# Reading an antibody interface with a bacterial MazG protein, swap by swap

The starting design was an antibody Fv set against a largely helical surface of a bacterial MazG nucleotide pyrophosphohydrolase domain-containing protein. Every structure here, and every gain or loss in binding, was computed rather than measured.

Target sequence: MTDNEKKDLIKTSWALHAQVERGYLNHQAKQGDDDWLEKQRLLLADMALHLLQTAMLPGEIKSERLRDNLHAVLTISDQFLPQADLKKATEKIYSE

Starting design: VH: QVQLVQSGAEVKKPGASVKVSCKASGYIFTLYDINWVRQAPGQGLEWMGDIDISDGETQYDKKFQGRVTMTRDTSISTAYMELSRLRSDDTAVYYCARGAGGYYGQVGMDVWGQGTTVTVSS VL: DIQMTQSPSFLSASVGDRVTITCRASQGIDDYLAWYQQKPEKAPKRLIYAADLLDSGVPSRFSGSGSGTEFTLTISSLQPEDFATYYCQQGYDDTWTFGQGTKLEIK

Folding the sequences together gives this model.
Amino acid sequence: MTDNEKKDLIKTSWALHAQVERGYLNHQAKQGDDDWLEKQRLLLADMALHLLQTAMLPGEIKSERLRDNLHAVLTISDQFLPQADLKKATEKIYSE
Amino acid sequence: QVQLVQSGAEVKKPGASVKVSCKASGYIFTLYDINWVRQAPGQGLEWMGDIDISDGETQYDKKFQGRVTMTRDTSISTAYMELSRLRSDDTAVYYCARGAGGYYGQVGMDVWGQGTTVTVSS
Amino acid sequence: DIQMTQSPSFLSASVGDRVTITCRASQGIDDYLAWYQQKPEKAPKRLIYAADLLDSGVPSRFSGSGSGTEFTLTISSLQPEDFATYYCQQGYDDTWTFGQGTKLEIK
Repeated sequence: MTDNEKKDLIKTSWALHAQVERGYLNHQAKQGDDDWLEKQRLLLADMALHLLQTAMLPGEIKSERLRDNLHAVLTISDQFLPQADLKKATEKIYSE
Repeated sequence: QVQLVQSGAEVKKPGASVKVSCKASGYIFTLYDINWVRQAPGQGLEWMGDIDISDGETQYDKKFQGRVTMTRDTSISTAYMELSRLRSDDTAVYYCARGAGGYYGQVGMDVWGQGTTVTVSS
Repeated sequence: DIQMTQSPSFLSASVGDRVTITCRASQGIDDYLAWYQQKPEKAPKRLIYAADLLDSGVPSRFSGSGSGTEFTLTISSLQPEDFATYYCQQGYDDTWTFGQGTKLEIK
């Protein structure tokens, strides 16, 4: 993948981020509401865009940013996969 | 409701230091950078530097190198800018602004704090 | 440093006019340019990023174009609330710079 193709991917991801963030911020659900997990899907999608950006940035992957990306994804995903106990995985990401 | 809320106005004497805080809410603080931009009365915008919130690395404009320190406390989602050895021409409004970091320079600064007025007078 | 030069520095126009503000970079900056609007006593507001992408909530009468060294911000039909100062900002190198600003006054 060329540097120009990576740059175009990142530019596209920022346009997608704007759509998803707007959707999340406009969603009225609160924790406990029936549609709370629908709101959380939007936040998860936004975190996937941030992970894509970390992966596509030229040069070496920034480890601290990758750790923060993974922590966010796992924390949100725990609500969809409660029996997997993803909180324990988040503790290991920062233990170095 | 992505927000940056800054500390209140400051009046300082020449030679003093000022530390402005910028509290973030409504987003995951560690996934973005915080920029500091100032504006002297009747003047344009002047970029001072930024801090990568995830690792604490900073970049300063050379004009402020040696006088400015940018820090953050991720436990309270707050960034700080400290400017030392103040002069009267440091009188300005100081803004914090959310950015995606230098790697994503296409996007600039999408969310701004309300500004903090710093007045330096003898 | 990459210098950003705006023109004009001052512009007076009537409601309904088409207004164009130009920003010139001292070297190629690809599409690494944002436009901001600032009203008196207020923080700047991003209007456009990546040279031509309109921020959410910004009226469609605003548009951006250009790449490399020459960029334009266009207001297709000027409204009274568009009285403000406009800044371009490059994000191409490690130290970001703003243009000197264009003050737009409504006649």

Binder residues carry HC (heavy chain) or LC (light chain), and residues without a prefix belong to the target. Numbering is sequential along each chain and follows no antibody scheme.

In CDR-H1, HC I28 and HC L31 rested on M47, with the leucine also reaching H50, D68 and N69. CDR-H3 gathered HC A100, HC Y104 and HC V107 around W14. Salt bridges joined HC D33 and HC D52 to R65, HC R98 to E21, and light-chain aspartates to K7 and K11. Each variant was built on the best design so far, initially this one.

## HC L31Y/HC Y103W/LC L53E

For this variant, the predicted strength of binding shrank sharply. HC L31 had lain against M47 and H50, HC Y103 against L57, and LC L53 against K11. After the swaps the binder could not be placed reliably, leaving no contacts to explain the loss.

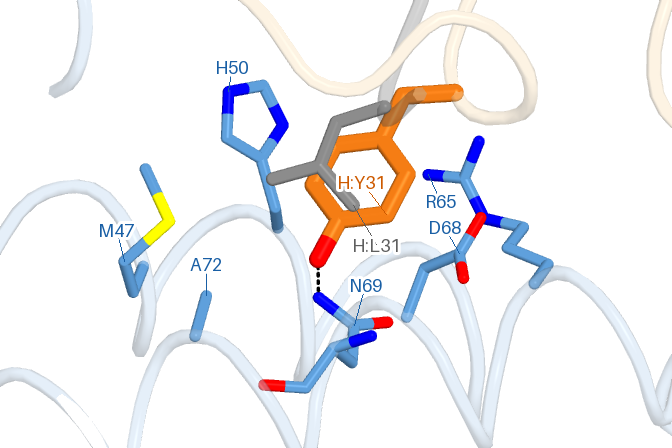
HC L31Y near target M47, H50, D68 and N69, with the old side chain gray, the new one orange and target residues blue. In every panel, a dashed line is a polar contact in that particular model; only those that persist from model to model count as bonds in the text.

## HC Y104P/LC Y32R

With these swaps present, the binder's modelled hold loosened greatly. HC Y104 had touched I10, W14, Q53 and L57 and hydrogen-bonded to the Q53 backbone, whereas proline made no lasting contact. LC R32 still met K7 but brought two positive charges together. Lost packing and repulsion may both have contributed.

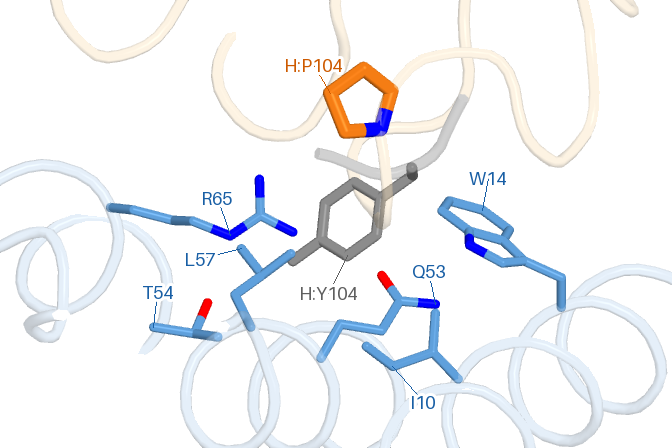
HC Y104P beside target I10, W14, Q53 and L57.

## HC T30I/HC L31F

This pair rendered the binder less potent in predicted binding. HC I30 stayed on D68, and HC F31 kept the leucine's packing partners, but the backbone hydrogen bond to R65 disappeared. HC D55 traded contact with E64 for a salt bridge to K62. The rigid ring may have fitted less comfortably than leucine, though its effect was not isolated.

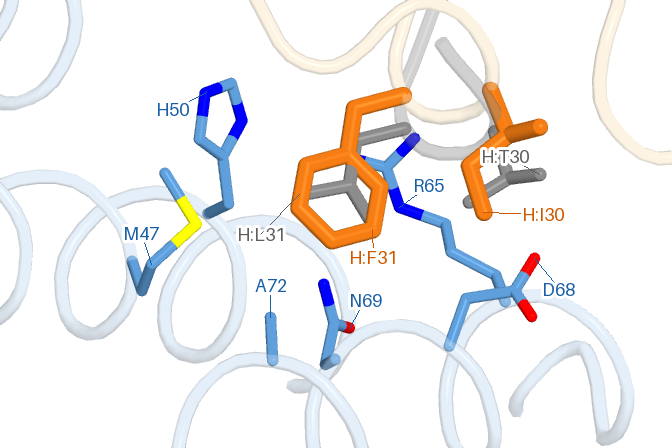
HC T30I/HC L31F among target M47, H50, R65, D68 and N69.

## HC D52W/HC Q106D

The computed effect of these swaps on binding was strongly negative. HC W52 lay against R65, giving up the aspartate's salt bridge. HC Q106 had only grazed K7, I10 and K11, and its replacement found no stable partner. The missing charge pair could have mattered in this setting, but so could the new acid in CDR-H3.

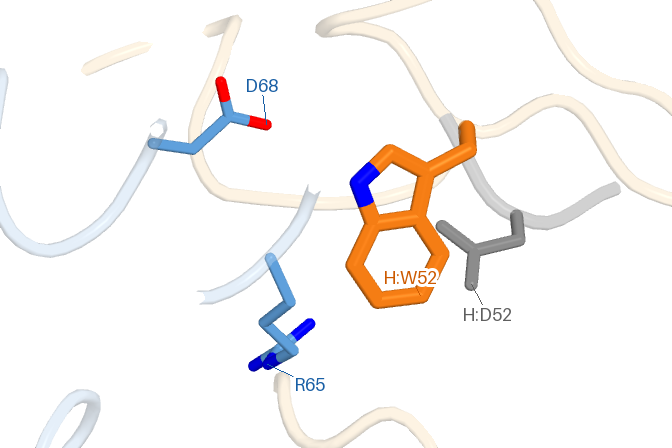
HC D52W next to target R65 and D68.

## HC I28F/HC D52W/HC V107P

Relative to the starting design, predicted binding improved, and this variant became the best design so far. Where HC I28 had reached only M47, phenylalanine spread across L43, M47, A72 and I76, a nonpolar patch suited to a broad hydrophobic ring. HC W52 exchanged the R65 salt bridge for packing on L57, while HC P107 remained on W14.

HC L31 gained a backbone hydrogen bond to H50, and HC S54 bonded to the R65 backbone, although LC D52 and LC L53 let go of K11. Fuller coverage of the patch was a plausible reason for the gain, but the three swaps came together.

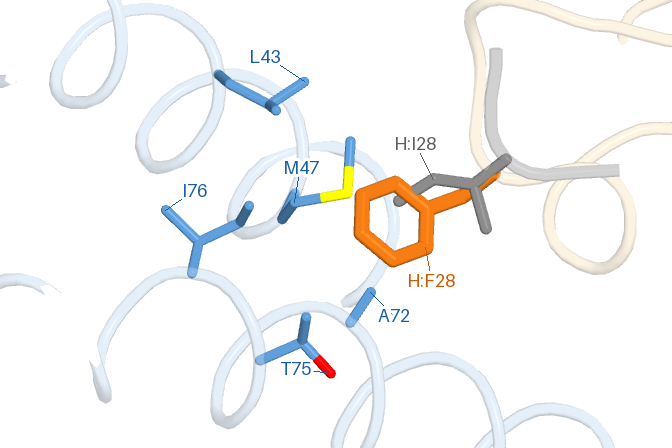
HC I28F against target L43, M47, A72 and I76.

## HC F28I/HC L31F

For this variant, computed binding strength fell steeply. HC I28 retained only L43. The binder shifted, and HC F31 took over the nonpolar patch, leaving the leucine's partners H50, D68 and N69. HC D55 also ended up near the similarly charged D68. Covering the patch from another position apparently could not replace the earlier arrangement.

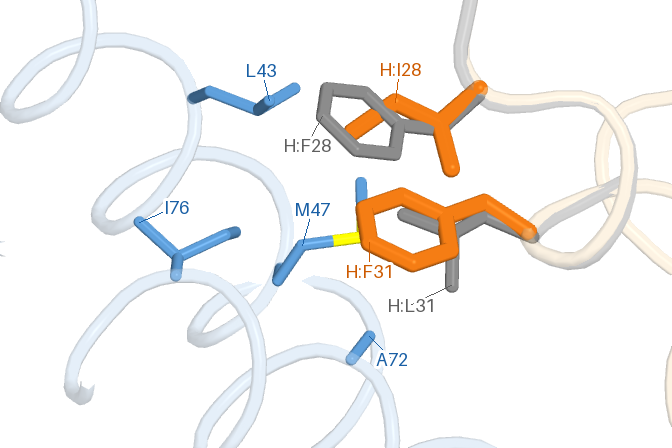
HC F28I/HC L31F near target L43, M47, A72 and I76, with the old binder laid onto the new pose.

## HC S54K/LC A50E

Once these swaps were in place, the predicted hold became far looser. HC S54 had hydrogen-bonded to D68 and the backbones of E64 and R65, while LC A50 had just brushed K11. A long lysine would probably struggle to copy serine's close-range bonds, but no dependable pose emerged to confirm this.

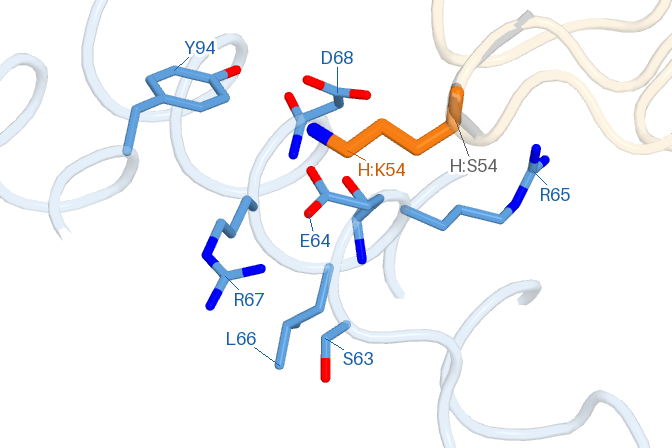
HC S54K near target E64, R65 and D68, with the variant laid onto the earlier design's pose.

## HC F28N/HC T30A/LC D31Q

These swaps left the binder much less potent in modelled binding. Polar HC N28 merely skimmed L43, HC A30 lost D68, and LC Q31 held K11 with a hydrogen bond in place of a salt bridge. The binder moved, drawing HC L31 away from H50 and D68. Weaker hydrophobic packing and weaker charge attraction were both likely costs.

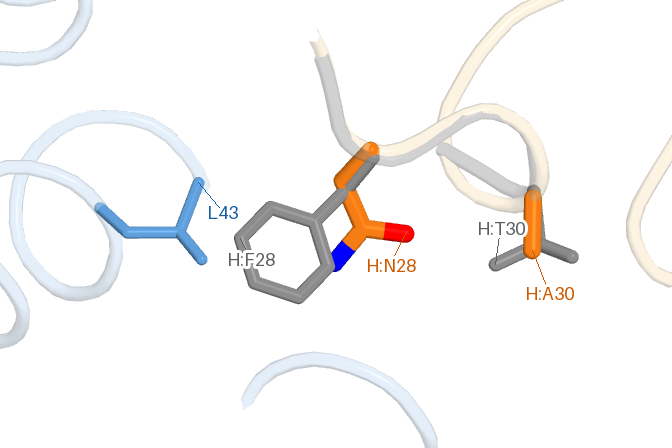
HC F28N/HC T30A near target L43, with the old binder laid onto the new pose.

## HC A100M/HC Y104P

The predicted effect of this pair was positive, and both swaps were carried forward. Methionine kept alanine's contact with W14 and extended to H17, its flexible nonpolar chain being well suited to lying against rings. LC Y32 and LC Y49 also settled onto W14 as HC Y32 left it.

HC Y104 had by now been touching only K7, which proline also reached. That may explain why a swap from an earlier losing variant was acceptable here: the tyrosine had less to give up.

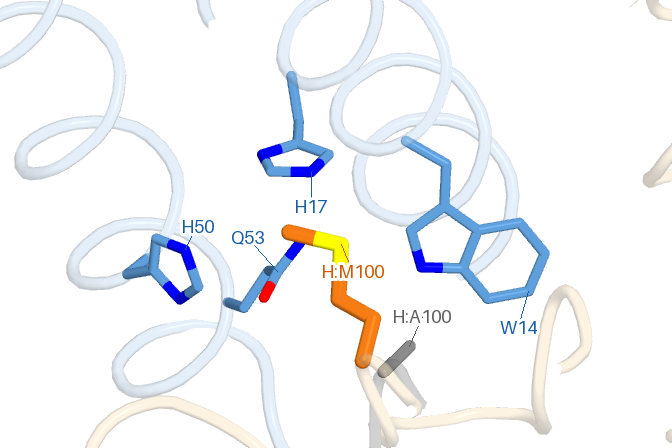
HC A100M beside target W14, H17, H50 and Q53.

## HC F28L/HC M100Q

Relative to the best design so far, computed binding deteriorated badly. HC L28 kept only M47 from the nonpolar patch, and HC Q100 lost W14 while scarcely reaching H17, H50 and Q53. Leucine was probably too small for its site and glutamine too polar for its own, though their shares could not be separated.

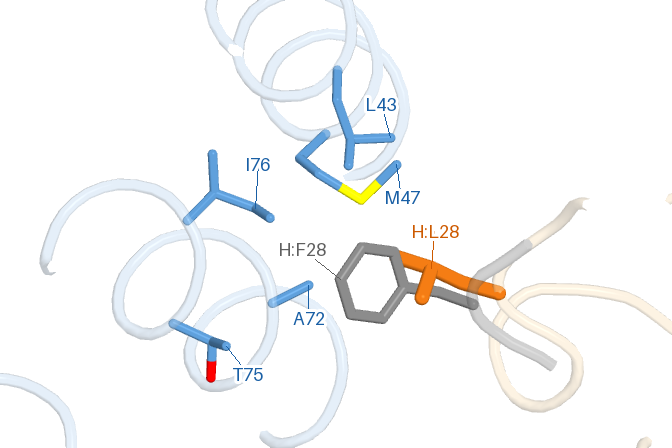
HC F28L against target L43, M47, A72, T75 and I76.

## HC D110A/LC Y32R/LC L33I

For this variant, the expected strength of binding shrank. HC A110 removed an acid from beside E21, LC R32 stayed on W14, and LC I33, like the leucine before it, made no regular contact. HC D55 and HC E57 even gained salt bridges to R65. These seemingly helpful changes did not explain the decline.

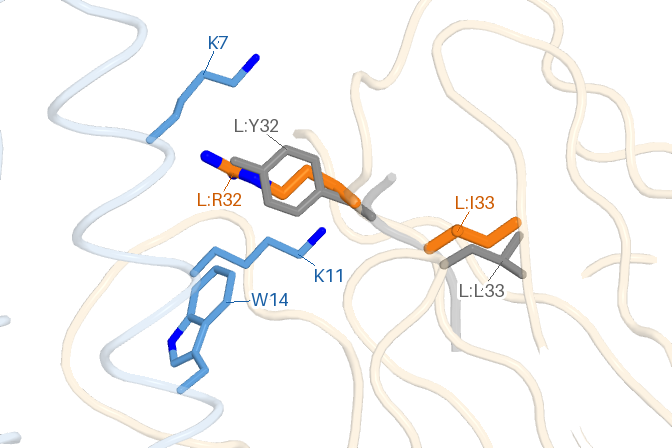
LC Y32R/LC L33I near target K7, K11 and W14.

## HC T30R/HC M100S

With this pair present, the modelled hold loosened. HC R30 added a salt bridge to D68, but the short HC S100 kept W14 without reaching H17. LC Y32 and LC Y49 also came off W14. The new charge pair apparently did not repay the thinner packing around the tryptophan.

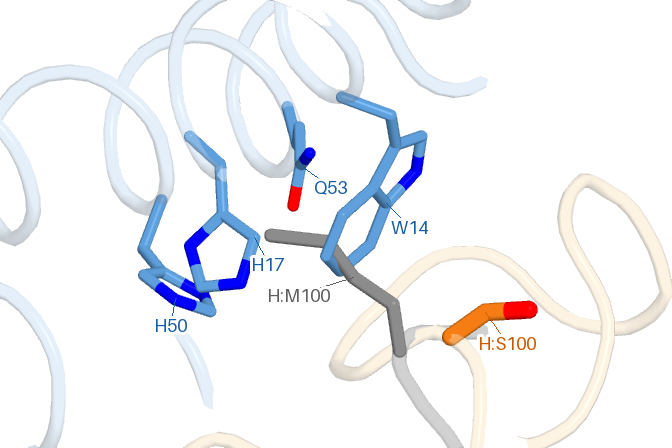
HC M100S beside target W14, H17, H50 and Q53.

## HC L31Y/HC G102F/HC P104Y

These swaps rendered the binder far less potent in predicted binding. HC Y31 added contact with A72 and a hydrogen bond to N69 but lacked the backbone bond to H50. HC F102 pressed on L57, which glycine had hardly met, and HC Y104 left K7 to graze L57. The binder shifted, and HC S54 lost its bonds to the target backbone. The added bulk may have bought local contacts at the expense of overall fit.

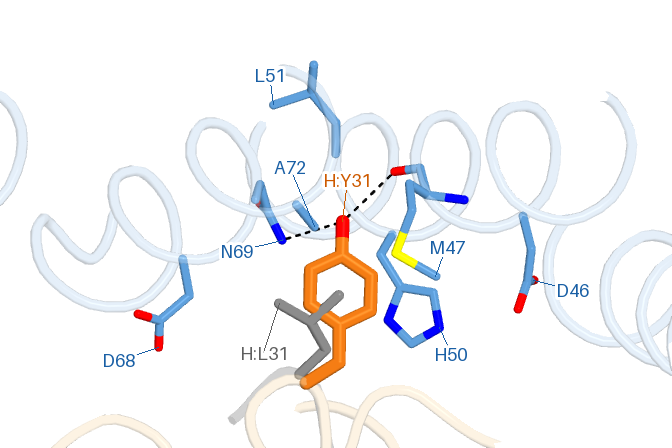
HC L31Y among target M47, H50, D68, N69 and A72.

## HC D33T/LC Y32R

The computed effect of this pair was positive, making it the best design so far. LC R32 kept tyrosine's contact with W14, lay along K7 and hydrogen-bonded to its backbone. Arginine can both cover a ring and donate a bond to a carbonyl. Neither HC D33 nor HC T33 held the target steadily, but HC D55 and HC E57 gained salt bridges to R65.

Those bridges had also appeared in a losing variant with LC Y32R, so they were not sufficient. The bond to K7 or the different accompanying swaps may have made the difference.

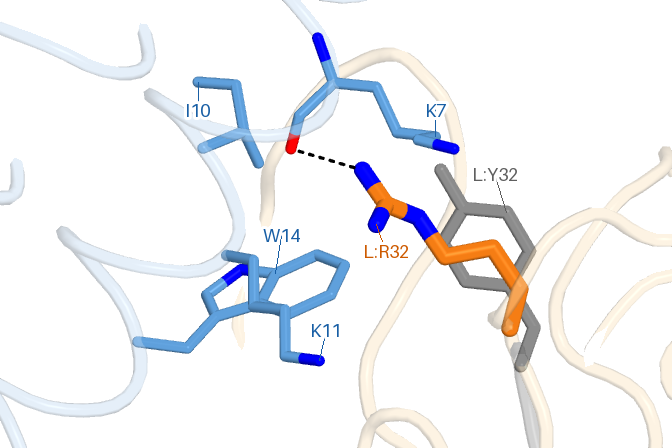
LC Y32R near target K7, I10, K11 and W14.

## HC S54W/LC Y49M/LC L53Y

Against the best design so far, predicted binding deteriorated severely. HC W54 still touched R65 but lost serine's hydrogen bonds, and the salt bridge from HC D55 to R65 broke. LC M49 preserved contact with W14 and A15, while LC Y53 left K11 for A15 and a hydrogen bond to Q19. Disruption of the polar network around R65 seemed the likeliest cost.

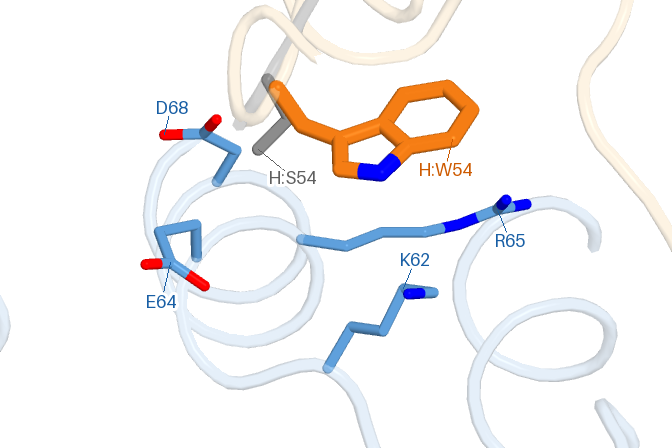
HC S54W next to target K62, E64, R65 and D68.

## HC W52D/HC P107F

For this variant, modelled binding strength dropped sharply. HC W52 had rested on R65, and the restored aspartate paired with K62 instead. HC F107 kept W14 and added K11. Meanwhile HC L31 lost its bond to H50 and HC S54 its bonds to the target backbone, suggesting that the swaps unsettled contacts beyond their own.

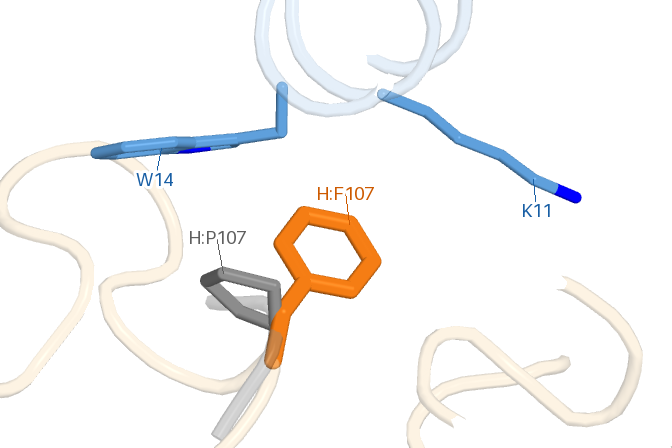
HC P107F beside target K11 and W14.

## HC F28Y/HC R98Y/LC Y49L

With these swaps, the predicted hold slackened drastically. They added a hydroxyl to the ring on the nonpolar patch, removed the charge that paired with E21, and replaced a ring lying on W14 and A15. Any could have hurt, and the resulting pose was too uncertain to say which.

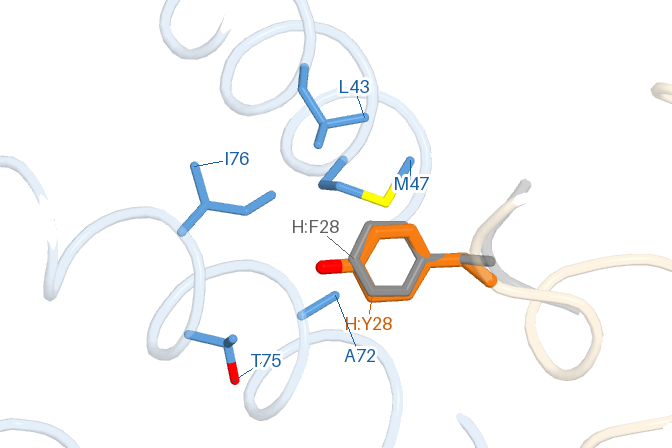
HC F28Y near target L43, M47, A72 and I76.

## HC M100N/HC G105V

This pair made the binder much less potent in computed binding. HC M100 had spanned W14, H17, H50 and Q53, whereas the shorter, polar asparagine kept only W14. HC V105 touched K11 where glycine had brushed W14, and backbone hydrogen bonds from HC L31 and HC G101 vanished. Lost reach and reduced loop flexibility were both plausible causes.

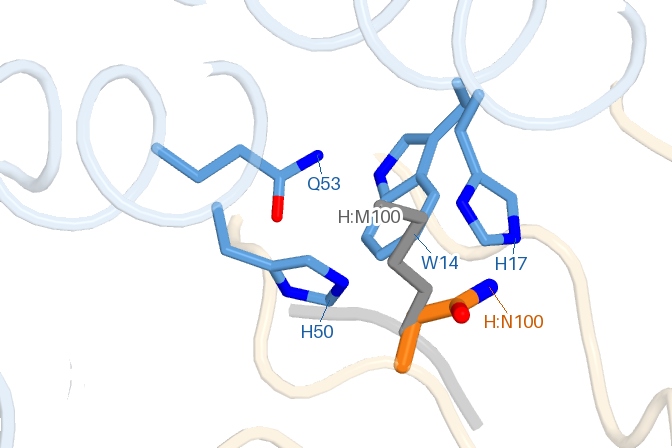
HC M100N beside target W14, H17, H50 and Q53.

## The final design and what this target wants

The best design overall came from the HC D33T/LC Y32R variant and carried HC I28F/HC D33T/HC D52W/HC A100M/HC Y104P/HC V107P/LC Y32R. It was predicted to bind far better than the start, with a confidently modelled interface.

Final design: VH: QVQLVQSGAEVKKPGASVKVSCKASGYFFTLYTINWVRQAPGQGLEWMGDIWISDGETQYDKKFQGRVTMTRDTSISTAYMELSRLRSDDTAVYYCARGMGGYPGQPGMDVWGQGTTVTVSS VL: DIQMTQSPSFLSASVGDRVTITCRASQGIDDRLAWYQQKPEKAPKRLIYAADLLDSGVPSRFSGSGSGTEFTLTISSLQPEDFATYYCQQGYDDTWTFGQGTKLEIK

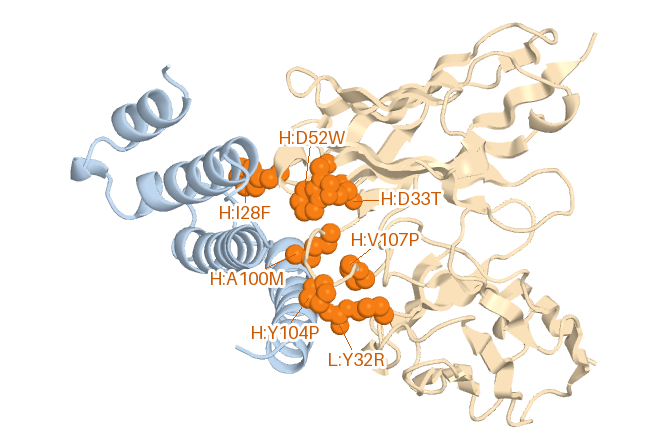
The final complex, with the target pale blue, the binder pale orange and side chains that differ from the start as orange spheres.

Because every variant combined swaps, preferences at single positions remained inferences. The predictions favored two hydrophobic anchors. One was HC F28 on L43, M47, A72 and I76, with HC L31 alongside on M47 and H50. The other surrounded W14, with long, nonpolar HC M100, compact HC P107, LC Y49 and LC R32, which also bonded to the K7 backbone.

Around these anchors, the predictions favored a small hydrogen-bonding residue at HC 54, acids at HC 55 and HC 57 facing R65, and HC W52 packed against that arginine. The best design also retained HC R98 opposite E21 and light-chain acids opposite K11.

The choices to avoid, by these predictions, were smaller or more polar residues at HC 28 and HC 100, aromatic rings at HC 31, and bulky residues at HC 54. An extra salt bridge or ring contact was not favored when it came with weaker anchors or the loss of backbone hydrogen bonds around H50, E64 and R65.